Minibinder variants against a gammaproteobacterial copper-binding protein

The target was a copper-binding protein from Gammaproteobacteria, or possibly one domain of it: MKKNFKIFSITLLVFLATFQAKAHHGYPQYNLGGEGMALHGKIVTYRISNPHSYMTLIVVDDAGEEEVWAIETTDTARGMRTKGFTPTTLQAGDEVTMMVAPALNGDRTAVFRSVELADGTILPASGQ

The starting design was a 63-residue minibinder: MPIEPSEVKTYDDMIALAEQHDPALADYLKKGDPNDPDHVDDAAWDLVENYGLPEEAKEQLTQ

The site comprised target R47 on a strand, the adjoining I48–P51 loop, loop residues T76 and P87, and helical A77, R78 and R81. It offered positive charge, exposed backbone and some nonpolar surface. The binder met it mainly with helix 3, joined by Y28 on helix 2 and D22 in a loop. All structures and binding outcomes here were computational predictions, and none was measured.

The first variant was D22W+N50Q. Binder D22 had formed a salt bridge with target R47, and binder N50 had hydrogen-bonded to the backbone of target I48. The pair came out far behind the starting design in the prediction, with no reliable binding position. Losing the charge pair, adding a bulky ring or lengthening the amide could each have contributed.

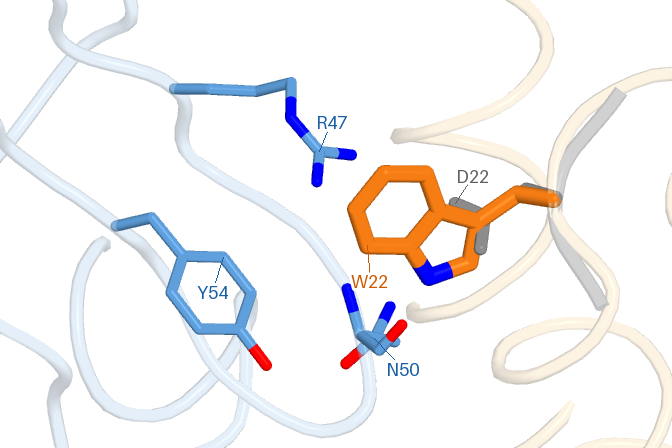
D22W, overlaid on the earlier pose, with target R47, N50 and Y54; close-ups show old side chains in gray, new ones in orange and target residues in blue. Here and below, any dashes link polar atoms that lie close in one sampled model; only those that persist from model to model count as bonds in the text.

D22Y+Y28F changed the same aspartate along with binder Y28, which had rested against target N50, P51 and T76. It was predicted to strengthen binding and became the working design, the base for further substitutions. F28 kept the ring's contacts, suggesting that the hydroxyl was dispensable. Y22 gave up the salt bridge and only grazed target N50 and Y54, while binder D42 traded contact with target A77 for a hydrogen bond to T76. Neither substitution could be credited alone.

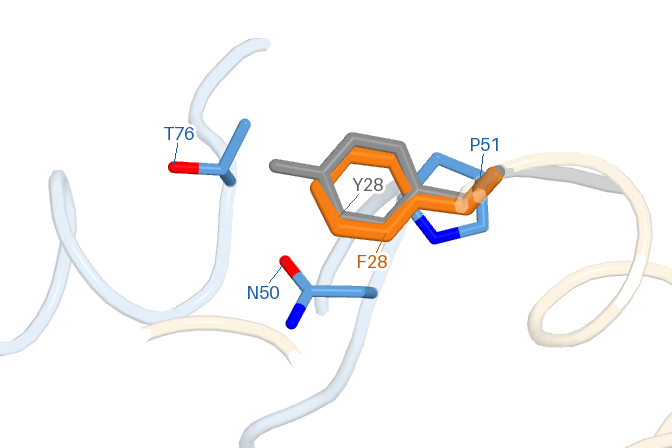
Y28F with target N50, P51 and T76, the old binder overlaid on the new pose.

F28Q+K31H replaced that phenylalanine and binder K31, which had no lasting target contact. Predicted affinity was much lower, and the binder could not be placed with confidence. Polar glutamine was probably a poor substitute for a ring lying against target P51, although K31H may have contributed.

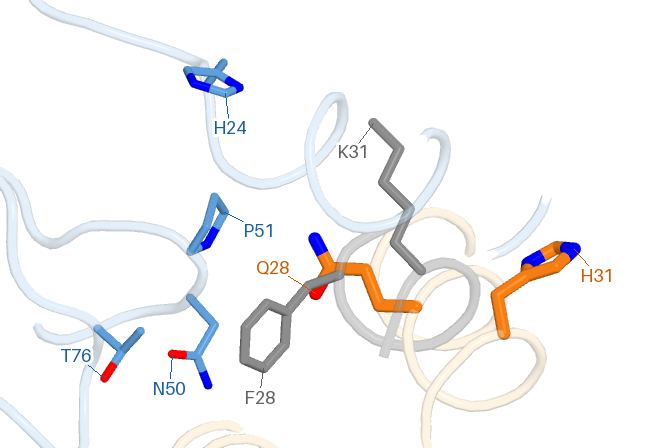
F28Q+K31H with target H24, N50, P51 and T76.

K31A+E49P changed the same lysine and binder E49, which had leaned on target P87. This variant fell far behind in the prediction and yielded no dependable complex. Proline lacks the backbone NH that helical hydrogen bonding needs, so it may have distorted helix 3.

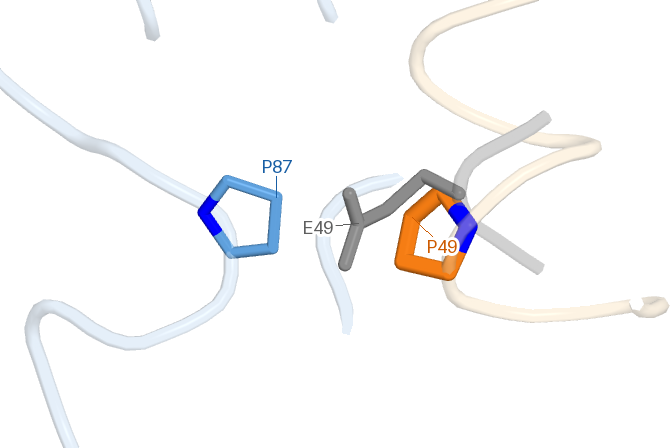
E49P with target P87.

In D41I+W45D, binder D41 had only brushed target R81, whereas W45 had nestled among target I48, A77, R81 and P87. The substitutions were predicted to weaken binding greatly, leaving no credible pose. The likelier cause was the exchange of a broad indole for a small charged group on a largely nonpolar patch.

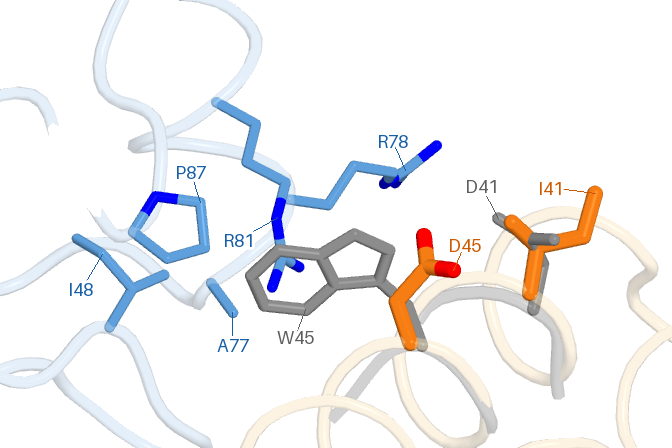
D41I+W45D with target I48, A77, R78, R81 and P87.

D42K+D46S altered two binder aspartates. D42 had hydrogen-bonded to target N50, T76 and the backbone of R78, and D46 had touched target S49 and bonded to the side chain and backbone of target N50. Predicted affinity dropped sharply, and the binding position was uncertain. Lysine cannot accept those hydrogen bonds and may have been repelled by the arginines, while serine may have been too short.

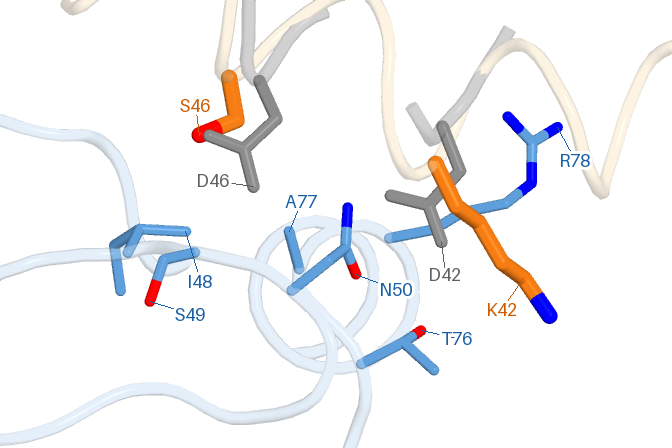
D42K+D46S, overlaid on the earlier pose, with target S49, N50, T76 and R78.

D41Q+D42H again changed binder D41, at the edge of target R81, and D42, between target N50, T76 and R78. It came out far behind in the prediction. The binder adopted a different pose, with H42 against target Y46, R47, I48 and P87, bonding to the backbone of the last two, and Q41 skimming target I48 and S49. These contacts apparently did not make up for the aspartate's network.

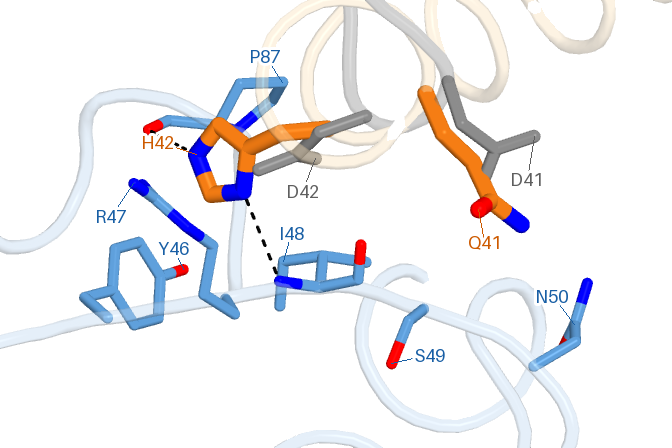
D41Q+D42H with target Y46, R47, I48, S49 and P87, the old binder overlaid on the new pose.

A24E+D42E replaced binder A24, in faint contact with target P51, and lengthened the hydrogen-bonding D42 by one methylene. Binding was predicted to be much weaker, and no trustworthy pose emerged. Position 42 kept its charge, so side-chain length may have mattered, though the effect of A24E could not be separated.

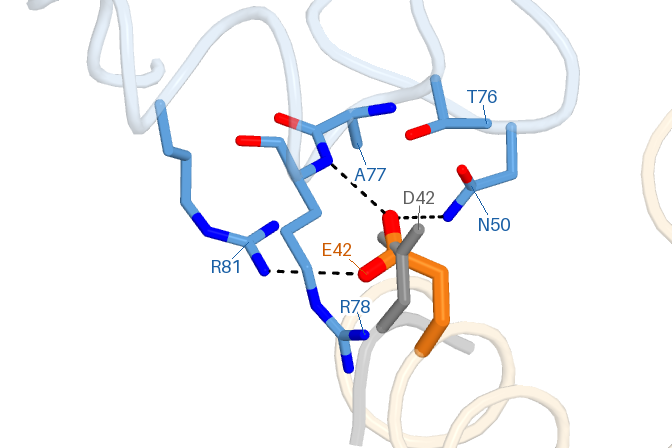
D42E with target N50, T76, A77, R78 and R81.

H21L+K58Y changed residues on binder helices 1 and 4, neither in steady contact with the target. The variant came out ahead in the prediction and became the working design. The new side chains made no steady contact either, but the pose shifted. Binder Y22 gained a hydrogen bond to the backbone of target N50, and binder D46 exchanged its bond to that residue's side chain for a packing contact. The contacts did not clearly explain the gain, which may have been indirect.

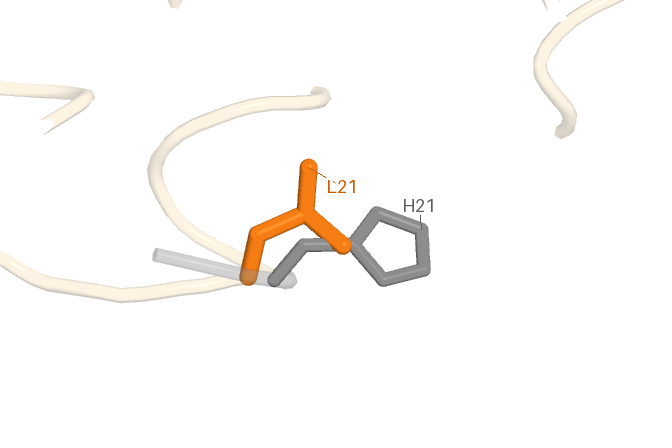
H21L, the old binder overlaid on the new pose, with no target residue near enough to draw.

K31I+E49Q revisited binder K31, still without a regular target partner, and E49, beside target P87. Predicted affinity was far lower, with no well-defined complex. Glutamine suits helices, so a broken helix was a less likely explanation than with proline. Losing negative charge near a basic site might have hurt both times, but so might losing K31.

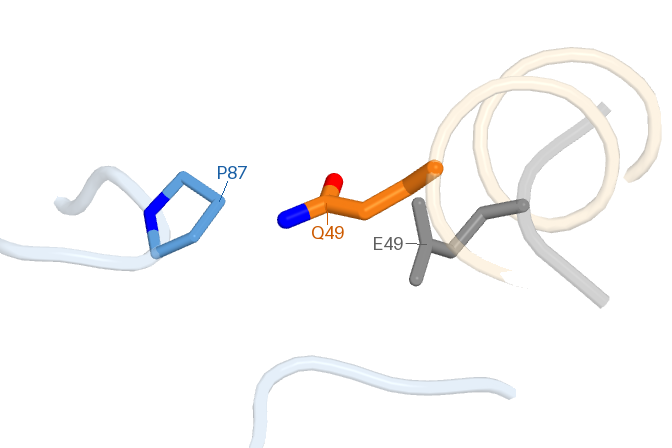
E49Q with target P87.

A16K+P23Q replaced residues on binder helices 1 and 2 that had no persistent target contact. It was predicted to weaken binding severely, and the binder found no convincing position. Interface contacts offered no explanation; the binder's own fold may have been disturbed.

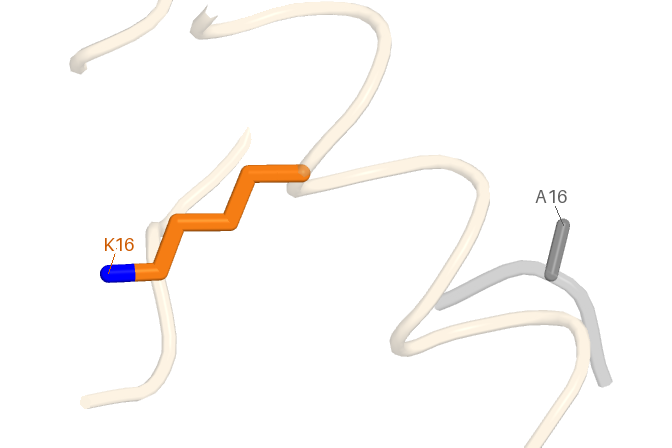
A16K, overlaid on the earlier pose, with no target residue near enough to draw.

In Y22D+A24E, binder Y22 had bonded to the backbone of target N50, and A24 by then lay against target P51. Predicted affinity was essentially unchanged, so the working design stayed. In a shifted pose, D22 paired with target R47 and E24 hydrogen-bonded to target Y54. Target N50 regained its side-chain bond to binder D46 but lost contact with binder L25. Gains and losses seemed to cancel, and the tolerance of E24 here pointed to D42E as the trouble in A24E+D42E.

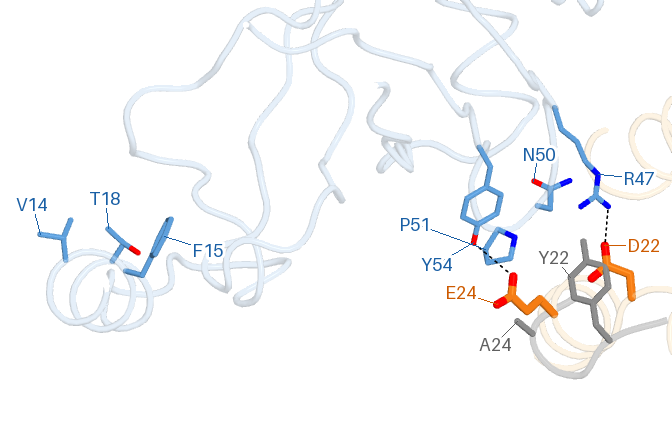
Y22D+A24E with target residues including R47, N50, P51 and Y54.

Y22D+V48K combined the same replacement of the tyrosine with a change at binder V48, which had no steady target contact. Predicted affinity was higher, and this became the working design. The pose shifted, again restoring the D22 salt bridge to target R47 and the D46 bond to target N50. Binder A24 lost its packing against target P51, as did L25 and D46 against target N50. Since Y22D had brought no net gain alongside A24E, either V48K helped or A24E had masked a benefit. K48 itself made no steady target contact.

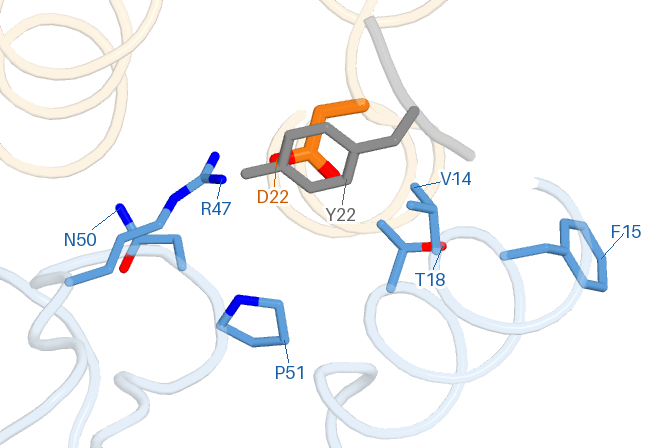
Y22D with target residues including R47, N50 and P51.

D42E+Y58D changed binder D42, still bonded to target N50, T76 and R78, and Y58, which lightly touched target R81. The pair landed far behind in the prediction. E42 bonded to target T76 and the backbone of A77 and R78, but no longer to N50, and D58 had no stable partner. Binder F28 lost contact with target T76, and binder D41 lost a salt bridge to target R81. The longer acid probably fitted poorly, consistent with the earlier D42E variant, though Y58D may have added to the loss.

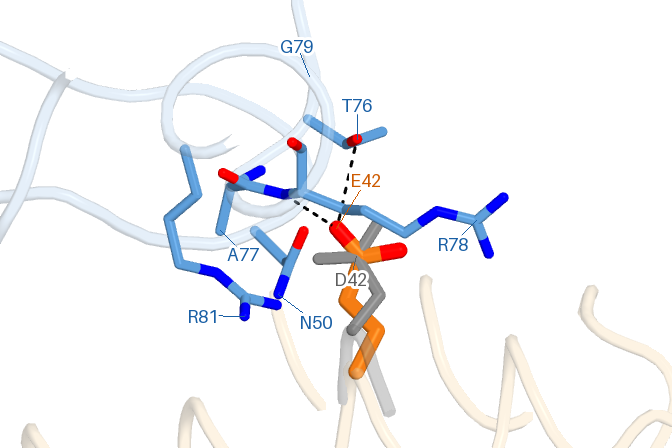
D42E with target N50, T76, A77, R78, G79 and R81.

In A43D+E49H, binder A43 had been just within reach of target N50, and E49 had lain against target P87. Predicted binding weakened greatly. H49 still touched P87 and D43 hydrogen-bonded to target N50, while binder A24, L25 and D46 regained packing on the target's N50–P51 stretch. However, binder D22 lost its salt bridge and D46 its bond to the target N50 side chain. D43 may have competed with D46, or the charge at position 49 may have been missed.

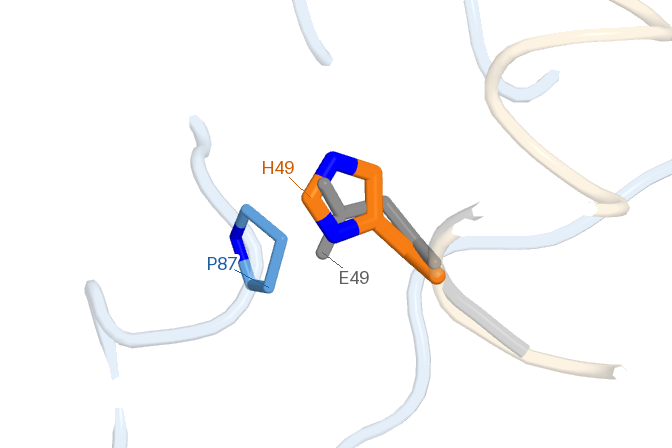
E49H with target P87.

F28M+N50F replaced the ring lying on target N50, P51 and T76, together with binder N50, which had touched target R47 and bonded to the I48 backbone. Predicted affinity was much lower, and no pose could be assigned reliably. A phenylalanine side chain cannot make that hydrogen bond, and flexible methionine may have matched the loop less well than a flat ring.

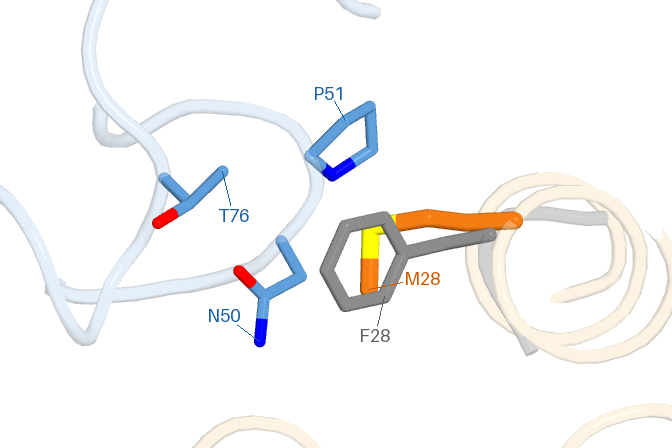
F28M, overlaid on the earlier pose, with target N50, P51 and T76.

The best design overall came from the Y22D+V48K variant and stood far ahead of the start in the prediction, with a confidently modelled interface. With position 22 back to aspartate, it carried H21L+Y28F+V48K+K58Y: MPIEPSEVKTYDDMIALAEQLDPALADFLKKGDPNDPDHVDDAAWDLKENYGLPEEAYEQLTQ

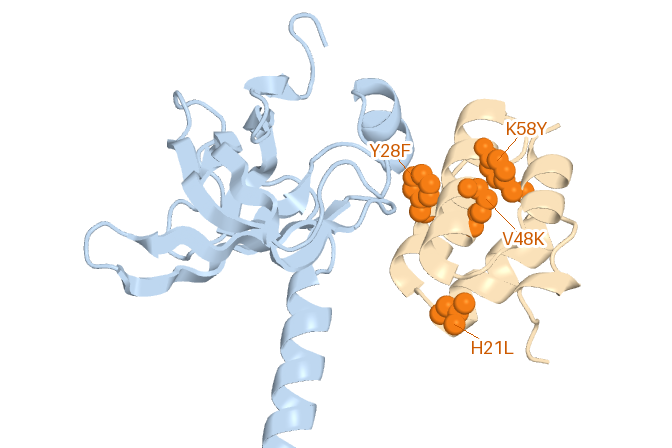
The final complex, with the target pale blue, the binder pale orange and side chains that differ from the start as orange spheres.

Against this target, the predictions favored an acidic helix with short, well-placed hydrogen-bonding side chains. Aspartate at binder position 42 linked target N50, T76 and the R78 backbone, and every variant with lysine, histidine or even glutamate there fell far behind. Binder D46 also held target N50, and binder N50 bonded to the target I48 backbone. Around this core, binder D38 paired with target R78, D41 with R78 and R81, and D22 with R47, which also hydrogen-bonded to binder Y51. Position 22 was more forgiving, accepting tyrosine as well as aspartate.

The predictions also favored two aromatic contacts: binder W45 among target I48, A77, R81 and P87, and phenylalanine or tyrosine at binder position 28 against target N50, P51 and T76. They argued against replacing these rings with nonaromatic side chains, enlarging binder N50, or exchanging binder E49, beside target P87, for proline, glutamine or histidine. Because substitutions always came in pairs, these preferences remained inferences. Positions without direct contact also called for care, since changes there moved predicted affinity in both directions.